A patch of helix and strand that mixes oily side chains with charges of both signs sets a chemical puzzle: how can a binder cover the first while accommodating the second? Here the patch belongs to an Immunity protein 35 domain-containing protein from Limnobaculum, possibly a single domain of it, and the binder is a nanobody. All structures and effects on binding are computed, and none has been tested by experiment.

Target sequence: MTNDEMMALETLKKERKNKNIELLMHSSISYIEYPLNQTMVIPTSDGKICFYPTSNKIQHRGRVFEGNAEDLIRYVMEINQQT

Starting nanobody: QVQLVETGGGLVQAGGSLRLSCAASGNVSSIKRMGWYRQAPGKQRELVAAIYGPSMKNYADSVQGRFTISRDNAKNAVYLQMNSLTPEDTAVYFCNASLTLGDDIDTPDNYWGQGTQVTVSS

Modelled complex:
Amino acid sequence: MTNDEMMALETLKKERKNKNIELLMHSSISYIEYPLNQTMVIPTSDGKICFYPTSNKIQHRGRVFEGNAEDLIRYVMEINQQT
Amino acid sequence: QVQLVETGGGLVQAGGSLRLSCAASGNVSSIKRMGWYRQAPGKQRELVAAIYGPSMKNYADSVQGRFTISRDNAKNAVYLQMNSLTPEDTAVYFCNASLTLGDDIDTPDNYWGQGTQVTVSS
């Protein structure tokens, strides 16, 4: 991987993170931000969810999913409706 | 009541590709998760890939990077693109739809297709 490819990857991760945070800020979902670990924690009626906004990863009850903030918001709403 | 119709299985040489399709009908608005499970002779049925809503995805470790699940919400159809196939992928593949987000697949809220054989020769 060249230096130019590394810089492009870091730009992509930053843009992805910013888009995800913007979506969460405009949602009704409560979350706790842990900037040093690049994670967000979302309490739900069925346990907590960990969201990794730089990599589009969601973790819930030991399972890891590919998904962005739009996916996360839908998933949280479905969980809370089921309870 | 959800009905699932599967297509796309068959025989393929190692290194090849197949695409499975599954169309859902009936009470499709209540589906929370769709996916694919597979079962080889003498083994338990195992998750291959699942999709939650339009784009949130989960894969078994053994297929990560080789298989891609996708969904066409307008057609209520789910697809599994299987690349770089190996003989260990040989199994009957079952389409699944669940009305819940729970992990238990042995409930009345889970619906299954009849299964389609995938055979990968070396």
């Amino acid at each position: 991987m060249t230096n130019d490819e590394m810089m492009a990857l870091e730009t992509l991760k930053k843009e992805r993170k910013n888009k995800n945070i913007e979506l969460l800020m405009h949602s009704s979902i409560s979350y706790i931000e842990y900037p040093l670990n690049q994670t967000m924690v979302i309490p739900t009626s069925d346990g907590k969810i960990c969201f990794y906004p730089t990599s589009n990863k969601i973790q819930h009850r030991g399972r890891v999913f590919e998904g962005n903030a739009e996916d996360l918001i839908r998933y949280v709403m479905e969980i809370n409706q089921q309870t | 009541q959800v009905q699932l119709v599967e297509t796309g299985g068959g025989l393929v040489q190692a290194g090849g590709s197949l695409r499975l399709s599954c169309a859902a009908s009936g009470n499709v608005s209540s589906i929370k998760r769709m996916g694919w499970y597979r079962q080889a002779p003498g083994k338990q049925r195992e998750l291959v890939a699942a999709i939650y809503g339009p784009s949130m995805k989960n894969y078994a470790d053994s297929v990560q990077g080789r298989f891609t699940i996708s969904r066409d919400n307008a057609k209520n159809a789910v697809y599994l693109q299987m690349n770089s196939l190996t003989p260990e992928d040989t199994a009957v593949y079952f389409c699944n739809a669940s009305l819940t987000l729970g992990d238990d697949i042995d409930t009345p809220d889970n619906y299954w297709g009849q299964g389609t054989q995938v055979t990968v020769s070396s």

Numbering runs sequentially along each chain, without an antibody numbering scheme. Every edit is to the nanobody, mostly in its CDR2 and CDR3 loops. Each variant is built on and compared with the incumbent, the best design so far.

Problem: What does D103Y do in CDR3?

Solution: The computed effect is neutral, so the starting design stays. Tyrosine gives up aspartate's salt bridge to target R63 but still lies against that arginine, which may compensate. Binder K32 also stops packing against target E78.

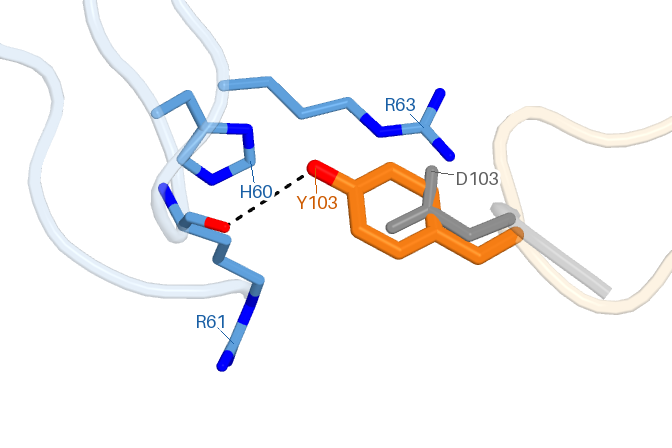
D103Y near target H60, R61 and R63, with the old side chain gray, the new one orange and target residues blue. These views use one predicted model apiece and draw its polar contacts as dashes; some don't hold up in repeat predictions, and the text doesn't count them.

Problem: How does Y52P+L101I+D103L, spanning CDR2 and CDR3, fare?

Solution: It is computed to be strongly unfavorable and is dropped. In the incumbent, Y52 hydrogen-bonds to target R63 and touches F65 and Y75, L101 covers the target's Y75, E78, I79 and Q82, and D103 pairs with R63. The variant has no reliable pose, and no single edit can be blamed.

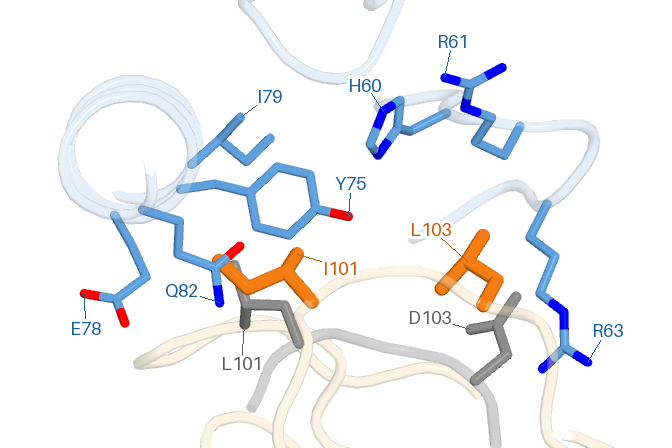
L101I and D103L with target R63, Y75, E78, I79 and Q82.

Problem: What happens with M56K in CDR2?

Solution: The computed effect is highly unfavorable, and methionine stays. It nestles among target I58, F65, D71 and Y75, whereas the lysine variant finds no dependable placement. A charge is probably costly in these largely nonpolar surroundings, even with D71 nearby.

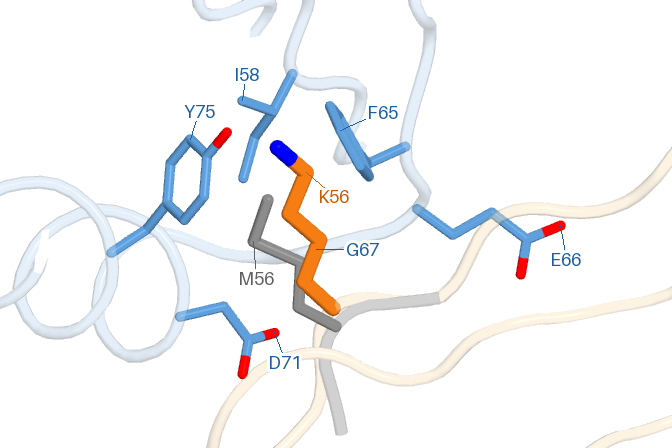
M56K overlaid on the earlier pose, with target I58, F65, D71 and Y75.

Problem: And D103S?

Solution: Serine is computed to be very unfavorable and is discarded. The model no longer settles on a pose. Since uncharged tyrosine is tolerated, the likelier trouble is that serine is too short to lie against target R63.

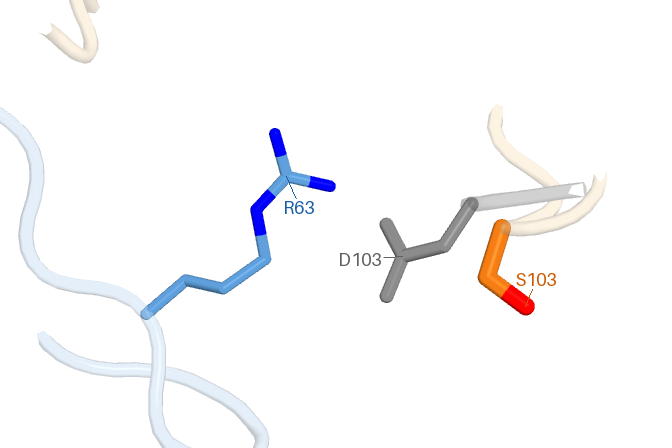
D103S overlaid on the earlier pose, with target R63.

Problem: How does M56I compare with methionine?

Solution: It is computed to be sharply unfavorable and is set aside. The complex becomes uncertain even though isoleucine is nonpolar. Together with lysine, this suggests that the space by target I58, F65 and Y75 needs a side chain that is both greasy and flexible, without a branch near the backbone.

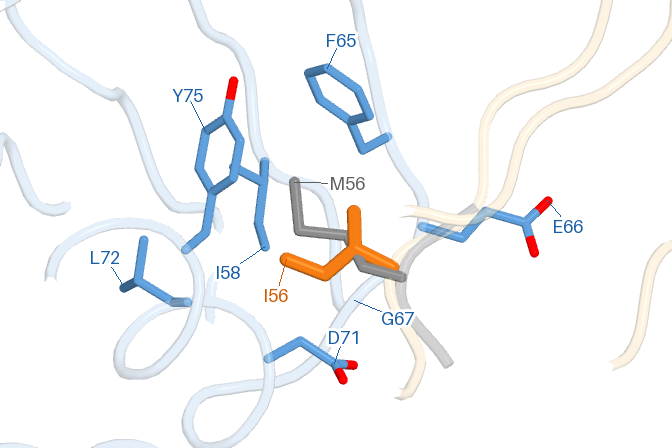
M56I overlaid on the earlier pose, with target I58, F65, D71 and Y75.

Problem: What comes of lengthening a CDR2 amide with N58Q?

Solution: The edit is computed to be favorable, making this variant the incumbent. Glutamine keeps asparagine's contact with target F65 but loses its hydrogen bond to the V64 backbone. Binder S55 gains a hydrogen bond to target R74, and the binder's L101 backbone gains one to R63, while D103 loses its salt bridge. The benefit may come from a small resettling of both loops.

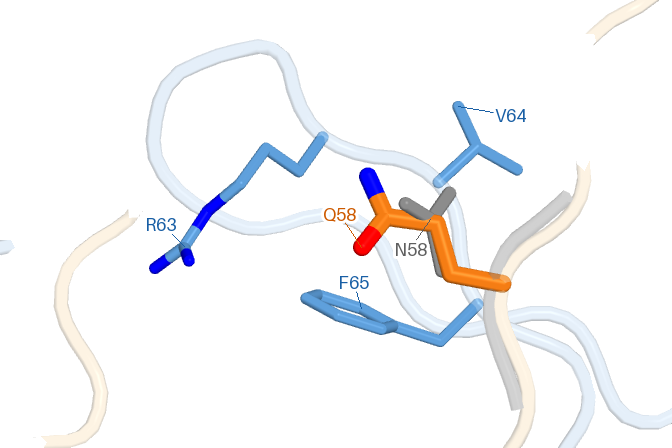
N58Q with target R63, V64 and F65.

Problem: What about K57N, next door in CDR2?

Solution: The computed result is strongly unfavorable, so lysine remains. The variant cannot be placed with confidence. K57 hydrogen-bonds to target E66 backbone to backbone, which asparagine could also do, so the contacts leave this unexplained.

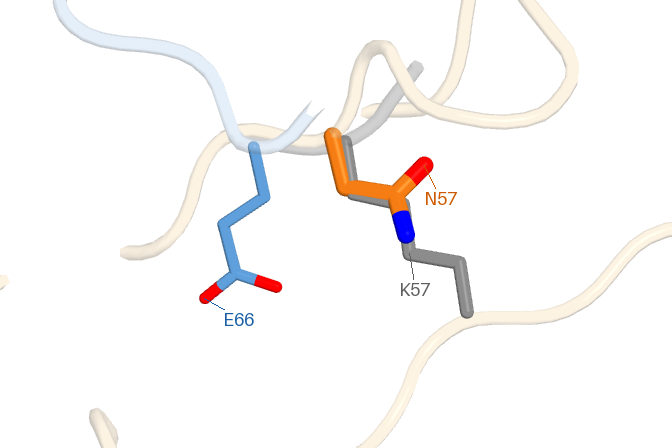
K57N overlaid on the earlier pose, with target E66.

Problem: How does S55T+Y59M+L101K, across both loops, turn out?

Solution: The set is computed to be very unfavorable and is dropped. It has no trustworthy pose. It alters S55, which hydrogen-bonds to target D71 and R74; Y59, which rests on target E66; and L101, which lies along the target helix. Any of these could be responsible.

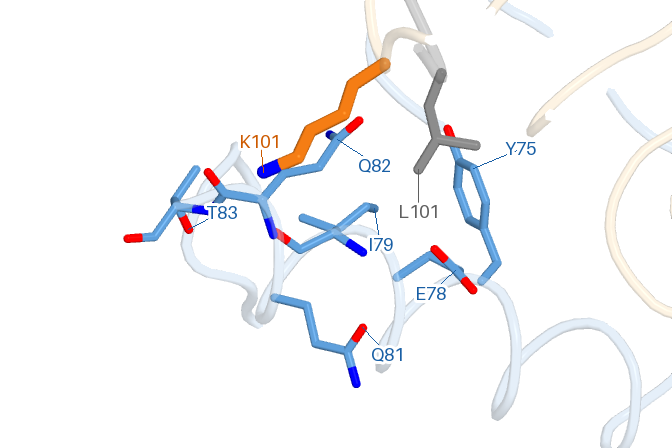
L101K overlaid on the earlier pose, with target Y75, E78, I79 and Q82.

Problem: What is the effect of S55T+Q58E+N110S?

Solution: It is computed to be unfavorable, and the incumbent holds. E58 adds a salt bridge to target R63 and still touches F65. However, T55 keeps the hydrogen bond to target D71 without the one to R74, and L101 loses its packing on target Q82. Position 110 in CDR3 makes no lasting contact either way. A new ion pair does not guarantee a net gain.

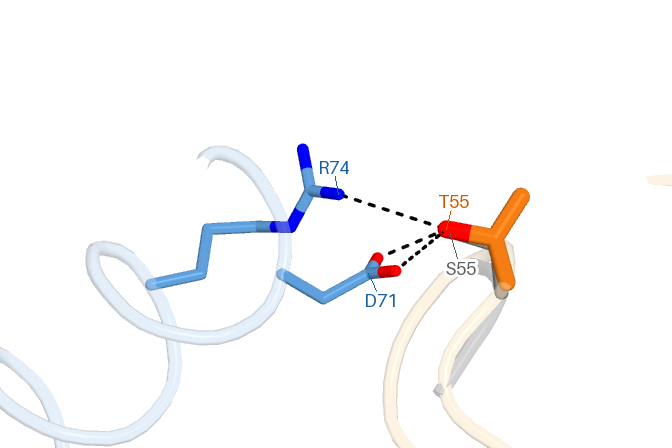
S55T with target D71 and R74.

Problem: What does P54E do in CDR2?

Solution: Alone, it is computed to be unfavorable and is not kept. Proline rests against target R74, while glutamate only grazes it. Opposite charges seem to offer little here when the side chains scarcely meet.

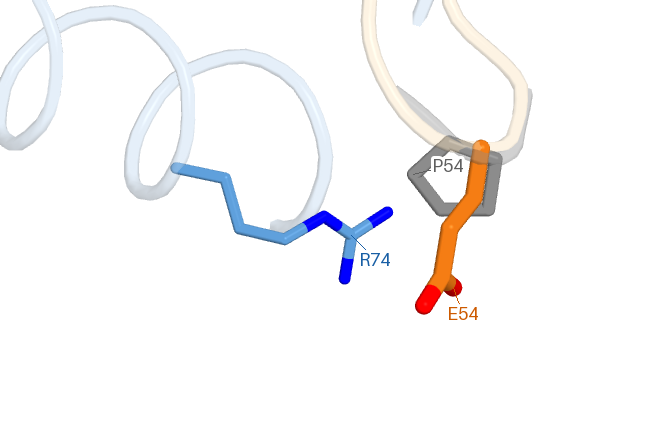
P54E with target R74.

Problem: Does N110D in CDR3 make a difference?

Solution: It is computed to be highly unfavorable and is discarded. The pose becomes unreliable, although N110 has no persistent contact with the target. The interface offers no explanation.

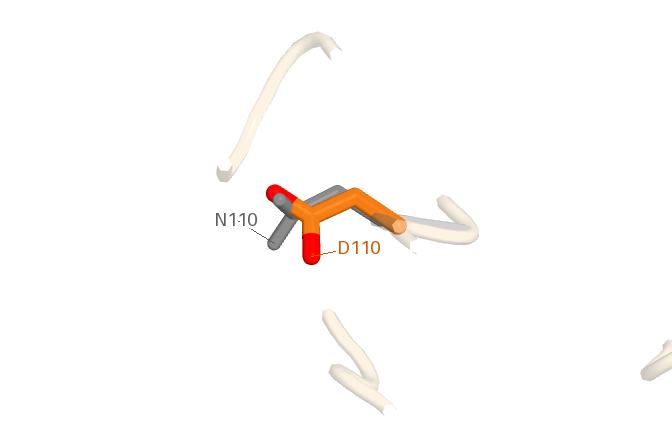
N110D overlaid on the earlier pose, with no target residue close enough to draw.

Problem: What follows from S55Y?

Solution: The computed effect is strongly unfavorable, so serine stays. Tyrosine leans on target D71 but loses serine's hydrogen bonds to D71 and R74. Its hydroxyl probably sits too far from the backbone to take over.

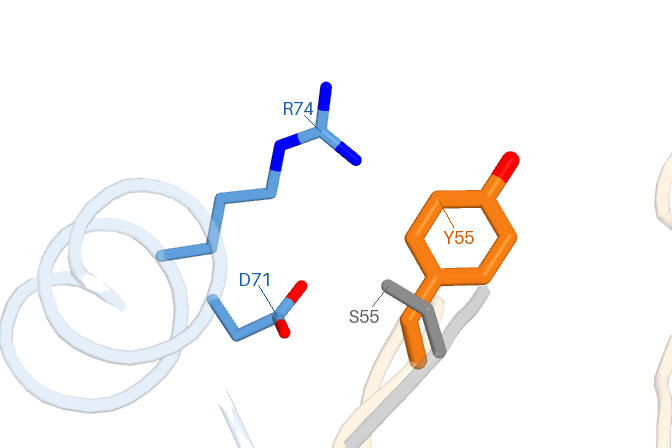
S55Y with target D71 and R74.

Problem: How does the longer acid of D103E fare?

Solution: It is computed to be about neutral, leaving the incumbent in place. Glutamate lies against target R63, as aspartate does, and restores the salt bridge. That ion pair appears to add little here.

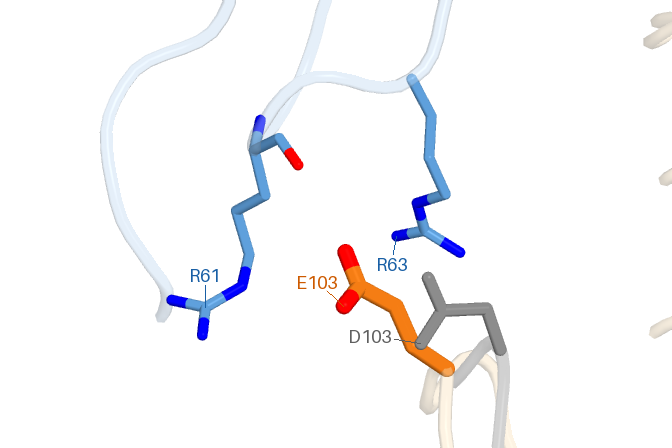
D103E with target R61 and R63.

Problem: What do the CDR2 edits Y52F+P54A+K57M do together?

Solution: They are computed to be unfavorable and are not carried forward. F52 still touches target F65 but lacks the hydroxyl that bonded to R63. A54 loses contact with target R74, as does the hydrogen bond from S55. M57 preserves the backbone bond to target E66. The losses at the arginines may account for the decline.

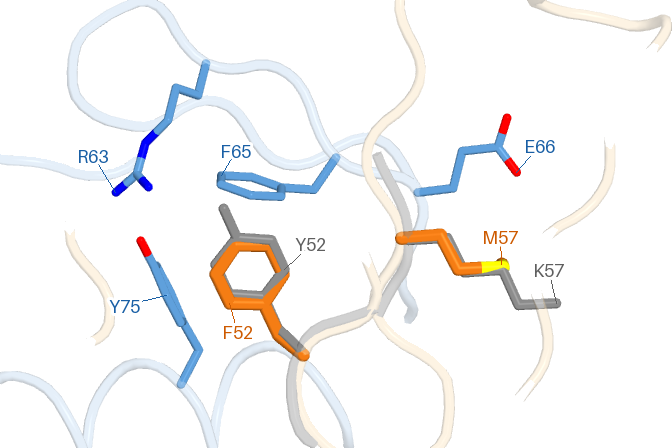
K57M and Y52F with target R63, F65, E66 and Y75.

Problem: What about P54E+S98L+T100S?

Solution: This combination is computed to be very unfavorable and is dropped. No convincing pose emerges. In the incumbent's CDR3, S98 has no stable target contact and T100 only brushes target Q82. P54E alone costs less, so the CDR3 edits may add harm indirectly, through loop shape.

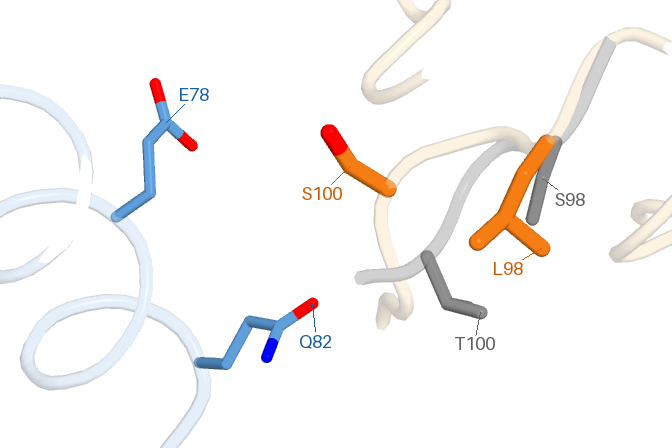
T100S and S98L overlaid on the earlier pose, with target E78 and Q82.

Problem: How does G53L+P54E+Q58R, all in CDR2, turn out?

Solution: It is computed to be favorable and becomes the incumbent. Where glycine made no lasting contact, L53 covers target R74, Y75 and E78. E54 now lies against R74, and R58 against target F65 and R63, despite the like charge. D103 regains its salt bridge, while L101 lets go of target I79 and Q82. Leucine's added surface is a plausible source of the gain, but no variant isolates it.

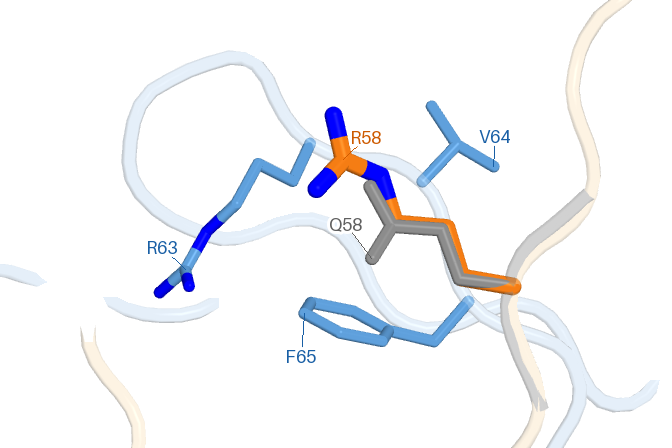
Q58R with target R63, V64 and F65.

Problem: What comes of R58K+L101P+D103S?

Solution: The computed outcome is sharply unfavorable, and the incumbent stands. The variant has no credible pose. All the replaced residues touched target R63, and proline lacks the backbone NH that leucine can offer for hydrogen bonding. D103S was also damaging alone, though the blame here cannot be divided.

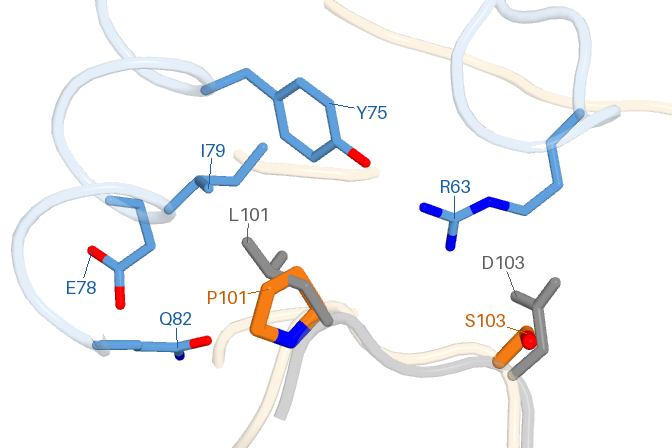
L101P and D103S overlaid on the earlier pose, with target R63, Y75, E78, I79 and Q82.

Problem: What does D103Y do on this incumbent?

Solution: Here it is computed to be strongly unfavorable, so aspartate stays. The pose shifts, tyrosine makes no steady contact in place of the salt bridge to target R63, and E54 leaves target R74. The same edit was neutral at the start. With binder R58 now beside R63, the acid may be needed to balance the charges.

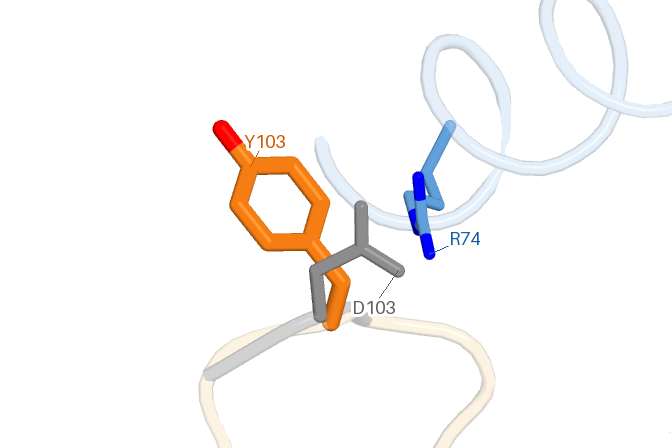
D103Y with target R74, the old binder overlaid on the new pose.

Problem: What is the effect of R58I+G102D+D103N?

Solution: It is computed to be roughly neutral, and the incumbent is retained. I58 of the binder lies against target R63, V64 and F65. N103 trades the salt bridge for a hydrogen bond to R63, and Y52 gains one too. Position 102 in CDR3 has no steady contact before or after. Removing the binder's arginine may make the acid at 103 dispensable.

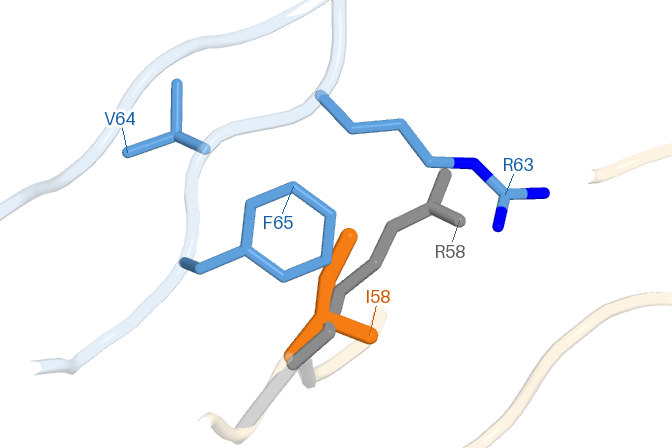
R58I with target R63, V64 and F65.

The best design overall carries G53L+P54E+N58R. It has a confidently modeled interface and is computed to be far more favorable than the start.

Final nanobody: QVQLVETGGGLVQAGGSLRLSCAASGNVSSIKRMGWYRQAPGKQRELVAAIYLESMKRYADSVQGRFTISRDNAKNAVYLQMNSLTPEDTAVYFCNASLTLGDDIDTPDNYWGQGTQVTVSS

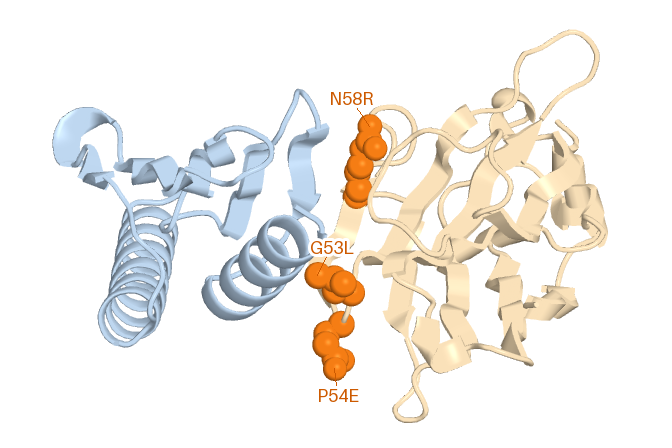
The final complex, with the target pale blue, the binder pale orange and side chains that differ from the start as orange spheres.

The predictions favor a binder that covers the target's F65 and Y75, mainly with CDR2. They prefer flexible, nonpolar methionine at binder position 56, with Y52 against F65 and leucines at 53 and 101 along the helix. Position 58 accepts glutamine, or arginine or isoleucine alongside other edits, each touching F65.

Around that core, the models favor a small hydroxyl at 55 for target D71, and a residue at 103 that reaches target R63, preferably aspartate when 58 is arginine. The final design also retains CDR1's K32 paired with target E78, and meets target E66 through the K57 backbone, Y59 and framework Q64.

The predictions argue against lysine or isoleucine at 56, tyrosine at 55, serine at 103, asparagine at 57 and aspartate at 110. They also caution against adding an acid merely because a target arginine is near, since its computed value depends on the neighboring residues.